# Antibody substitutions against adenosylcobinamide kinase

The target is adenosylcobinamide kinase: MIYLITGGERSGKSSYAENLAKQLAENPMHVATARTWDDDFQNRINRHQKDRDQRWTNIEKEKHLSEIDFSGKVAIIDCVTLWLTNFFIDTKNDVPLSLEQAKAEINAIAKQQNTTIIIVTNEIGMGVHAQTHIGRKFTELQGWINQYIAQKANKVILMISGIPVTIKEE

The starting antibody Fv, with heavy (H:) and light (L:) chains each numbered sequentially: VH: EVQLVQSGAEVKKPGSSVKVSCKASGGYFLFDAISWVRQAPGQGLEWMGGITPIFGTKNYAQKFQGRVTITADESTSTAYMELSSLRSEDTAVYYCARRLAFGPMIRSWGQGTLVTVSS VL: NFMLTQPHSVSESPGKTVTISCTRSSGSIGAYYMYWYQQRPGSAPTTVIYRDDLRPSGVPDRFSGSIDSSSNSASLTISGLKTEDEADYYCQSTDSSGKIYVFGGGTKLTVL

This is the structural model for those sequences.
Amino acid sequence: MIYLITGGERSGKSSYAENLAKQLAENPMHVATARTWDDDFQNRINRHQKDRDQRWTNIEKEKHLSEIDFSGKVAIIDCVTLWLTNFFIDTKNDVPLSLEQAKAEINAIAKQQNTTIIIVTNEIGMGVHAQTHIGRKFTELQGWINQYIAQKANKVILMISGIPVTIKEE
Amino acid sequence: EVQLVQSGAEVKKPGSSVKVSCKASGGYFLFDAISWVRQAPGQGLEWMGGITPIFGTKNYAQKFQGRVTITADESTSTAYMELSSLRSEDTAVYYCARRLAFGPMIRSWGQGTLVTVSS
Amino acid sequence: NFMLTQPHSVSESPGKTVTISCTRSSGSIGAYYMYWYQQRPGSAPTTVIYRDDLRPSGVPDRFSGSIDSSSNSASLTISGLKTEDEADYYCQSTDSSGKIYVFGGGTKLTVL
Repeated sequence: MIYLITGGERSGKSSYAENLAKQLAENPMHVATARTWDDDFQNRINRHQKDRDQRWTNIEKEKHLSEIDFSGKVAIIDCVTLWLTNFFIDTKNDVPLSLEQAKAEINAIAKQQNTTIIIVTNEIGMGVHAQTHIGRKFTELQGWINQYIAQKANKVILMISGIPVTIKEE
Repeated sequence: EVQLVQSGAEVKKPGSSVKVSCKASGGYFLFDAISWVRQAPGQGLEWMGGITPIFGTKNYAQKFQGRVTITADESTSTAYMELSSLRSEDTAVYYCARRLAFGPMIRSWGQGTLVTVSS
Repeated sequence: NFMLTQPHSVSESPGKTVTISCTRSSGSIGAYYMYWYQQRPGSAPTTVIYRDDLRPSGVPDRFSGSIDSSSNSASLTISGLKTEDEADYYCQSTDSSGKIYVFGGGTKLTVL
């Protein structure tokens, strides 16, 4: 079971994903895709430790999400945008190579059985006009990965002002 | 950790311009969002504008529109702020401040650059 | 196109609790994130609260942030005051576009 949660800044995506994970499991997993120096990752761990009704597993994984065993788990991957920056930087802004590498990770995750994976992403192209060639390349990468994940997702939810809108359901 | 190192203090005449540099190290400059904030002696913080290098997007406070130009050079990981038509009221410490473009907060500040405008 | 209003100064004794207010002149305060910065004399500012109520790594838990929709204001609360907390404190938010930053006028905290 794959959920894709998308929307803009302050749309409620992360809160929606966490509430969904709590409804589906007592021990949900949270995968942060930012690199280890991100204070926001530490604040997530601290908040999850204060949640007395839930036992969170907090994992940091920059690129290779397929190395995580999701079998029997309910997991949040937050977020695709930060995850893609790691590929884009490491490939020196090579969109075809970044796309290939990211798709390979998504494919491997999607083949894992008995999983519930909740993926949080952004709709960059709806809110940002890139003035640079590199910015347009990254925006395209984000768009193509969002389409690829949506094709594999069972449910796609757009968050608008804290209100979820189901745009795909199988 | 990301460090921001700014250019040195400057003394300028009224009517001239100043260009302050802000070099980032220890991070991924392409995905930074750089703001410029000034502080006149004994006064509060005043946001001037910012740039997001990956997208080339720039935003300026209305007060500075037309006098301030903010640029970035990815190859040197350096942001610049140029203020033209200087007046004595522009005497201030000028700070650059860094947030990740998709991050939640300002994570680091430059040391500040004193610009003195006197005749 | 809005202002953030802070008291000019506040003072309190060591060990006590102080609250610094920040009132937004237009737009609902709950619709825009509030940030708080500490600035000691001769130093650059540092973030002490982000996104209304979150603390950066290394900021003591005696610093807290809150939002009050009825007064359209935010508050920075510092409990267990220490002499090292004596500094200027600024609130900051954004306009309706999310792209333009606005700082409050600043509050000088004196610890007596």

Every structure and outcome here is a computed prediction, unverified by experiment.

## H:F102P/L:Y33F

How would binding shift if the antibody took on H:F102P/L:Y33F?

Prediction: It would likely weaken. In the starting design, H:Phe102 of CDR-H3 rests against the target's Thr81, Ile124 and Phe138, while L:Tyr33 of CDR-L1 meets Arg10. The mutant cannot be placed reliably. Proline removes an aromatic ring and constrains the loop, though the lost tyrosine hydroxyl may also matter. The start remains the running best.

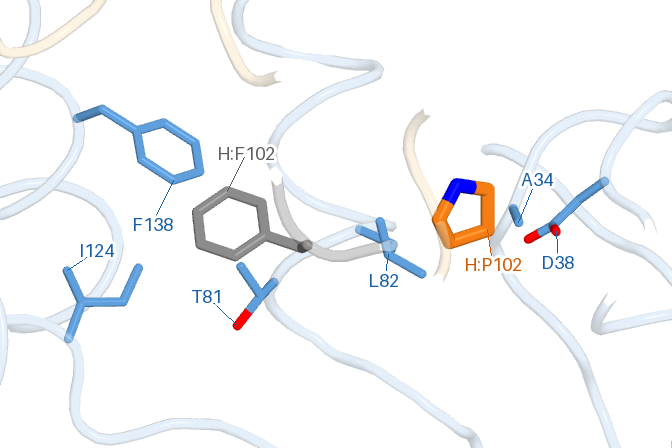
H:F102P, overlaid on the earlier pose, with the old side chain gray, the new one orange and target residues, including Thr81, Ile124 and Phe138, blue. Dashes in these pictures mark polar contacts in a single prediction; the text counts only contacts that most of the models share.

## H:F31N/H:I54T

Suppose H:F31N/H:I54T were present. Would this be a poorer binder?

Prediction: Yes, a poorer one. H:Phe31 in CDR-H1 nestles among target Thr85, Phe88, Ile89 and Phe138, and H:Ile54 in CDR-H2 lies against Ile134, Gly135 and Phe138. The mutant's pose is uncertain, but smaller, polar side chains plausibly cover this greasy surface less well.

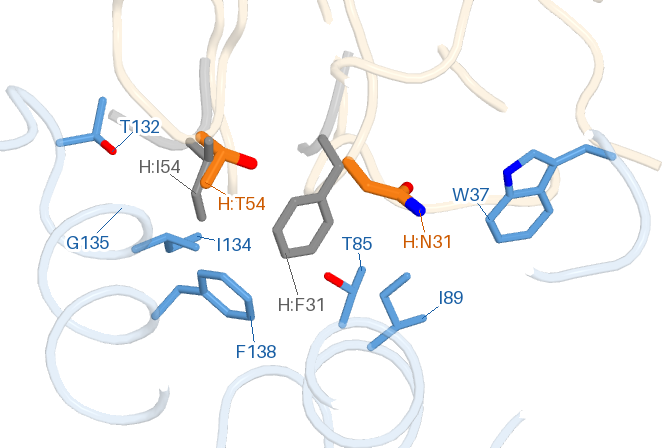
H:F31N/H:I54T with target Thr85, Ile89, Ile134 and Phe138.

## H:Y28S/L:L54Q

Does the H:Y28S/L:L54Q mutant hold the target more tightly?

Prediction: Seemingly not; its grip stays similar. H:Tyr28 in CDR-H1 leans on target Ile89, which serine only grazes. Neither L:Leu54 nor its replacement in CDR-L2 makes a lasting contact. The tyrosine ring looks dispensable, but the running best is unchanged.

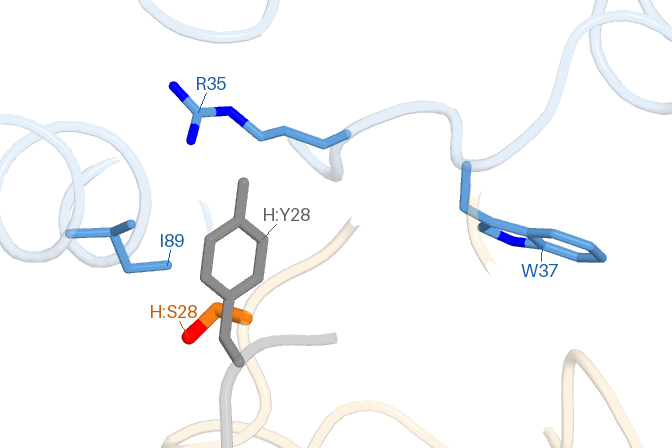
H:Y28S with target Arg35, Trp37 and Ile89.

## H:F31L/H:F55V

In which direction, if any, does binding move with H:F31L/H:F55V?

Prediction: Downward; binding deteriorates. H:Phe55 in CDR-H2 covers target Val128, Ala130 and Gly135, while H:Phe31 serves the patch around Phe88. No dependable pose emerges for the mutant. Both replacements are still hydrophobic, suggesting that size or aromatic shape matters at one position at least.

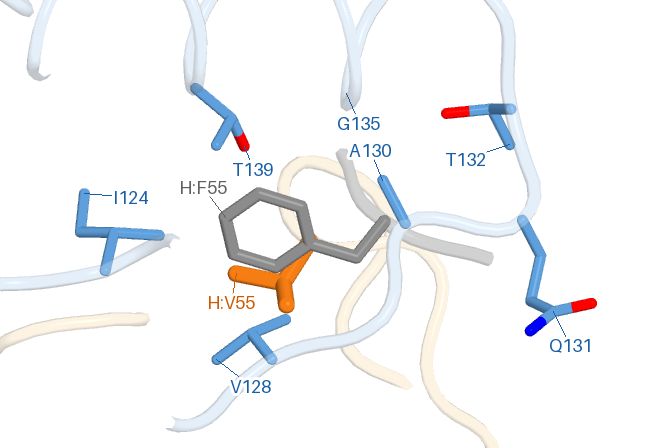
H:F55V, overlaid on the earlier pose, with target Val128, Ala130 and Gly135.

## H:F55H

What would H:F55H alone do to binding?

Prediction: It would probably weaken it. Besides its nonpolar contacts, H:Phe55 forms a backbone-to-backbone hydrogen bond with target Gln131. Histidine could keep that bond in principle, but the model finds no convincing placement. Its smaller, more polar ring is probably a poorer partner for Val128 and Ala130.

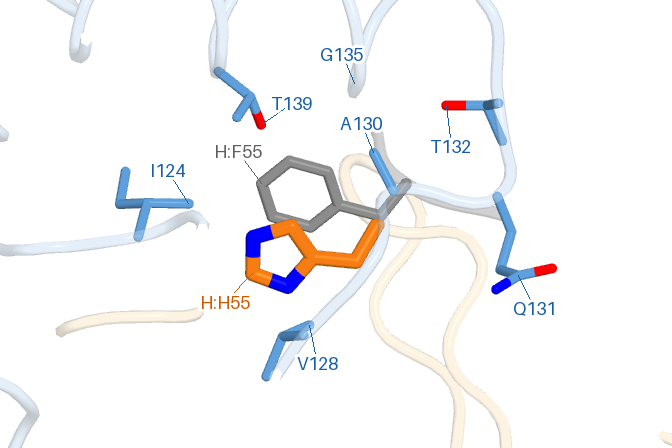
H:F55H with target Val128, Ala130, Gln131 and Gly135.

## H:G56I/H:R107W

With H:G56I/H:R107W in place, would the antibody bind less well?

Prediction: Yes, less well. H:Gly56 in CDR-H2 skims target Gln131 and Thr132. H:Arg107 in CDR-H3 lies against Trp37 and hydrogen-bonds to its backbone. The new contacts are unresolved: isoleucine may crowd or strain the loop, and tryptophan may be unable to reproduce arginine's bond.

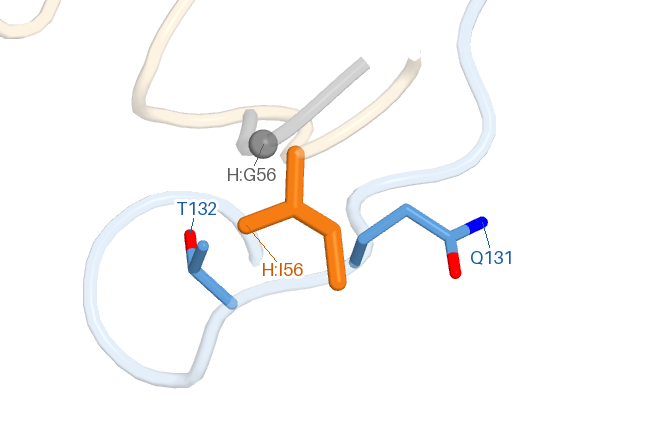
H:G56I, overlaid on the earlier pose, with target Gln131 and Thr132.

## H:I54Y

Does H:I54Y give a tighter hold on the target?

Prediction: Seemingly not; the grip loosens. H:Ile54 sits close against the target, its backbone hydrogen-bonded to Thr132 and Gly135. The mutant has no trustworthy pose. With threonine also faring worse, albeit in a pair, the site appears to prefer a medium-sized, nonpolar side chain.

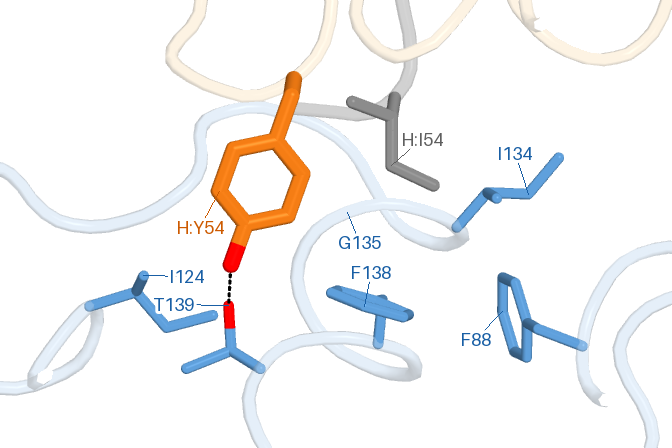
H:I54Y with target Ile134, Gly135 and Phe138.

## H:Y28S/H:G103L

Which way, if either, does binding go with H:Y28S/H:G103L?

Prediction: Upward; binding improves. H:Gly103 in CDR-H3 has no persistent contact, whereas leucine reaches target Leu82. The pose shifts, and H:Ser28 meets Trp37 as well as Ile89. Added hydrophobic contact is a plausible cause, since H:Y28S earlier belonged to a neutral pair, but neither substitution is tested alone. Both enter the running best.

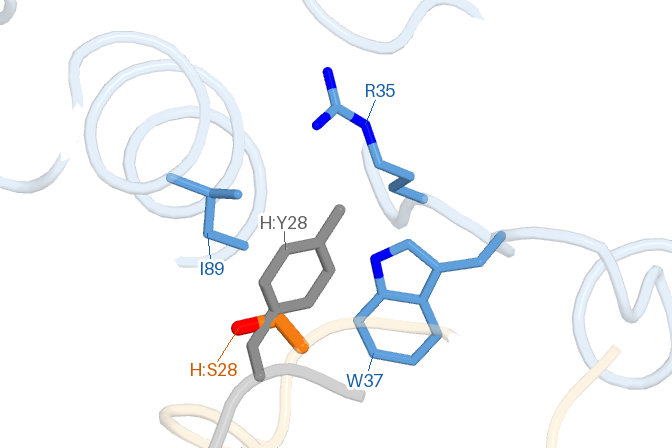
H:Y28S beside target Arg35, Trp37 and Ile89.

## H:F31W/L:L54N

How would binding respond to H:F31W/L:L54N?

Prediction: It would likely weaken sharply. In the running best, H:Phe31 still fits among target Thr85, Phe88, Ile89 and Phe138, while L:Leu54 has no regular partner. The mutant cannot be positioned with confidence. Tryptophan may be too bulky for this patch, though a light-chain effect cannot be excluded.

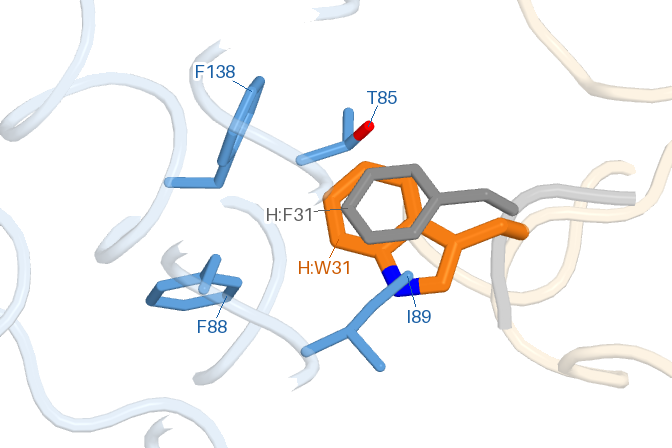
H:F31W with target Thr85, Phe88, Ile89 and Phe138.

## H:M105I/L:L54Q

Suppose the antibody carried H:M105I/L:L54Q. Would it become a poorer binder?

Prediction: Yes, a poorer one. H:Met105 in CDR-H3 now rests on target Phe41; isoleucine meets Arg44 instead, and the previously idle light-chain position brushes His48 as L:Gln54. Trading flexible methionine on an aromatic ring for a branched side chain beside a charge may explain the decline, but the pair leaves this open.

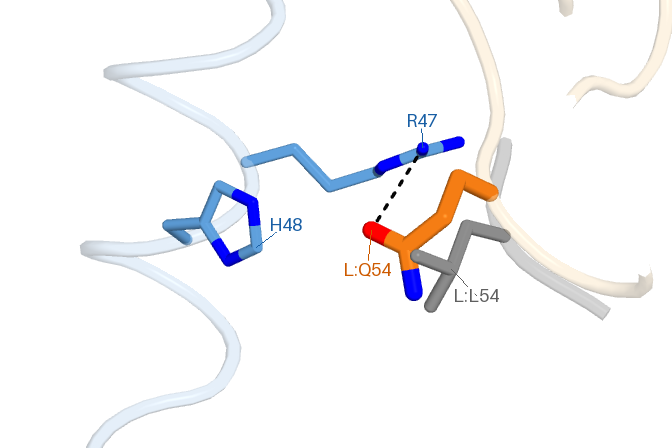
L:L54Q with target Arg47 and His48, the earlier binder overlaid on the new pose.

## H:F31N/L:G98E

Does the H:F31N/L:G98E mutant grip more firmly?

Prediction: Seemingly not; its grip loosens greatly. Asparagine again takes the H:Phe31 ring away from the target's hydrophobic patch. L:Gly98 in CDR-L3 lightly touches target Arg10. Glutamate could in principle pair with that arginine, but there is no reliable pose to support such a bridge.

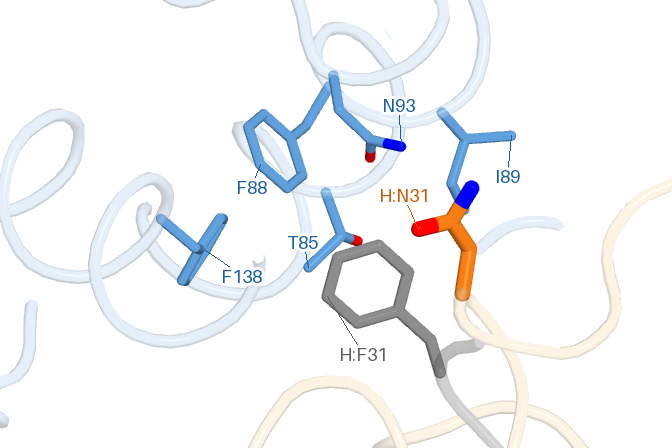
H:F31N with target Thr85, Phe88, Ile89, Asn93 and Phe138.

## H:F31S/L:Y32F

What is the direction of any change in binding with H:F31S/L:Y32F?

Prediction: Steeply downward. L:Tyr32 in CDR-L1 only skirts target Arg10 and loses just a hydroxyl, whereas H:Phe31 loses a well-packed ring. The mutant's placement is unclear, but the missing ring seems the likelier cause.

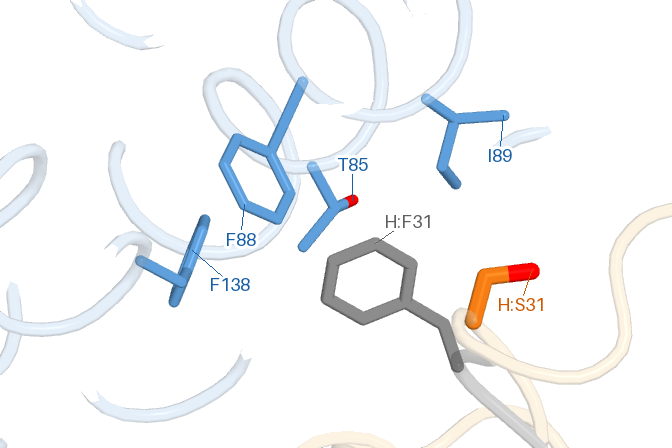
H:F31S with target Thr85, Phe88, Ile89 and Phe138.

## H:P53V

How would binding shift if the antibody took on H:P53V?

Prediction: It would probably strengthen. H:Pro53 in CDR-H2 makes glancing contact with target Thr132, and valine has no stable contact, so the contacts do not explain the gain. Replacing proline might let the loop carrying H:Ile54 and H:Phe55 settle more comfortably. The substitution joins the running best.

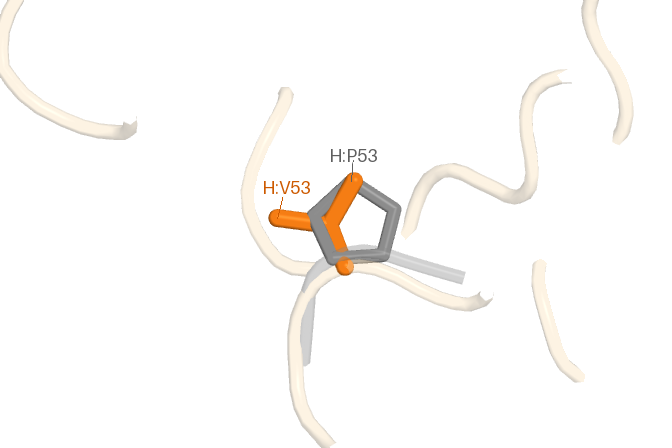
H:P53V, with no target residue near enough to draw.

## L:Y50I/L:K99R

Would an antibody carrying L:Y50I/L:K99R be a poorer binder?

Prediction: No, about as good as before. Framework residue L:Tyr50 leans on target Ile45, a contact isoleucine loses. In CDR-L3, L:Lys99 grazes Gly127, while arginine hydrogen-bonds to its backbone. H:Met105 also gains contact with Arg44. Gains and losses may cancel, and neither substitution is kept.

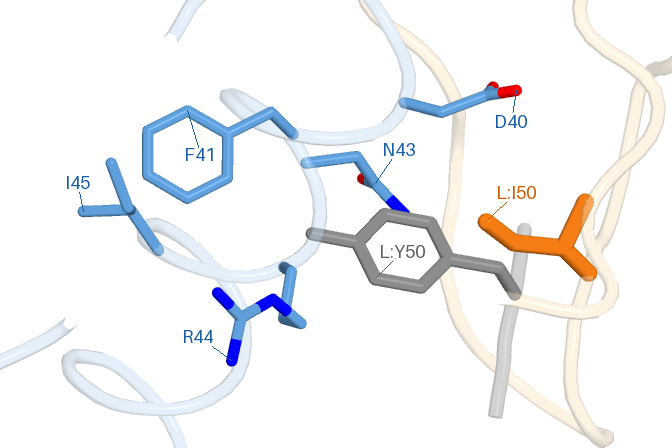
L:Y50I with target Asp40, Asn43, Arg44 and Ile45.

## H:L100H/L:Y32S

Does the H:L100H/L:Y32S mutant hold on more tightly?

Prediction: Seemingly yes. H:Leu100 in CDR-H3 has no consistent partner, while histidine lightly touches target Trp37, Asp38 and Leu82. L:Ser32 gives up tyrosine's faint contact with Arg10. The antibody repositions: H:Phe55 gains Ile124, H:Leu103 gains Asp38 and H:Pro104 gains Asp40, although H:Phe102 loses Leu82. The benefit may come from this reseating, and both substitutions pass into the running best.

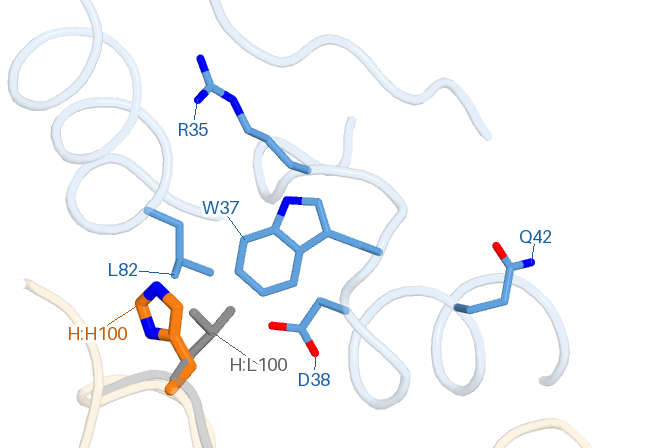
H:L100H with target Trp37, Asp38 and Leu82.

## H:L103D/L:R51M

In which direction, if any, does H:L103D/L:R51M move binding?

Prediction: Downward; binding deteriorates greatly. H:Leu103 lies against target Asp38, Asp40 and Leu82; aspartate instead meets Phe41 and forms a salt bridge with Arg44. In CDR-L2, methionine replaces L:Arg51's like-charge encounter with Arg44 by simple packing. Both sound attractive, but neighboring contacts rearrange, with H:Pro104 and L:Tyr50 losing Asp40. Aspartate may be unwelcome between two acids and a leucine, although its effect is not isolated. The pair is not kept.

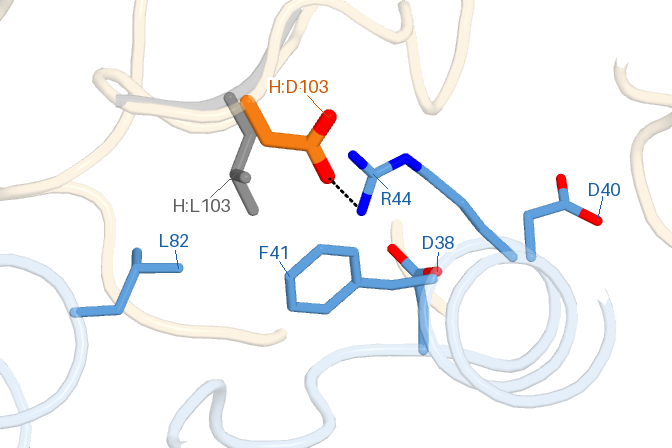
H:L103D with target Asp38, Asp40, Phe41, Arg44 and Leu82.

## What this target wants from a binder

The overall best carries H:Y28S/H:P53V/H:L100H/H:G103L/L:Y32S. It has a confidently modelled interface and is predicted to bind far better than the start.

Its sequence: VH: EVQLVQSGAEVKKPGSSVKVSCKASGGSFLFDAISWVRQAPGQGLEWMGGITVIFGTKNYAQKFQGRVTITADESTSTAYMELSSLRSEDTAVYYCARRHAFLPMIRSWGQGTLVTVSS VL: NFMLTQPHSVSESPGKTVTISCTRSSGSIGASYMYWYQQRPGSAPTTVIYRDDLRPSGVPDRFSGSIDSSSNSASLTISGLKTEDEADYYCQSTDSSGKIYVFGGGTKLTVL

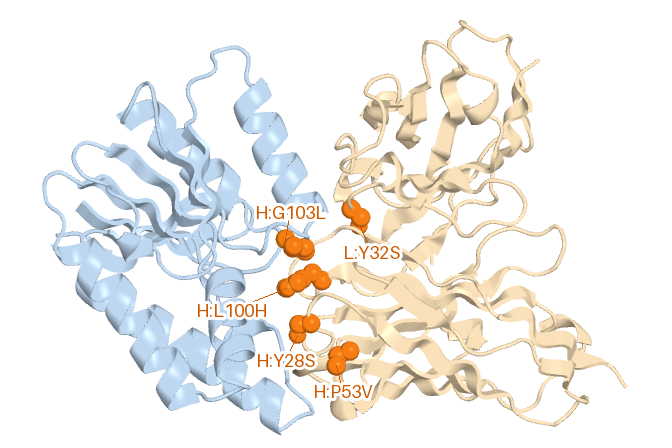
The whole final complex, with the target pale blue, the binder pale orange and side chains that differ from the start as orange spheres.

The predictions favor a hydrophobic heavy-chain core. H:Phe31, H:Ile54 and H:Phe102 converge on target Phe138, while H:Phe55 covers Ile124, Val128 and Ala130. Backbone hydrogen bonds tie CDR-H2 to Gln131, Thr132 and Gly135. Single substitutions support H:Ile54 over tyrosine and H:Phe55 over histidine. Every mutant replacing H:Phe31, whether with a polar, aliphatic or larger aromatic residue, fares worse, though each carries a second change.

Around this core, the predictions favor nonpolar H:Leu103 reaching target Leu82, flexible H:Met105, and H:Arg107 bonding to the backbone of Trp37, all on the evidence of paired substitutions. H:Val53 is preferred to proline, and small serines suffice at H:28 and L:32.

The changes to avoid are those that resize the core side chains or make them polar, or that give up hydrophobic packing for a tempting salt bridge. The predicted gains here come from positions that begin with little or no target contact, while the core residues stay as they are.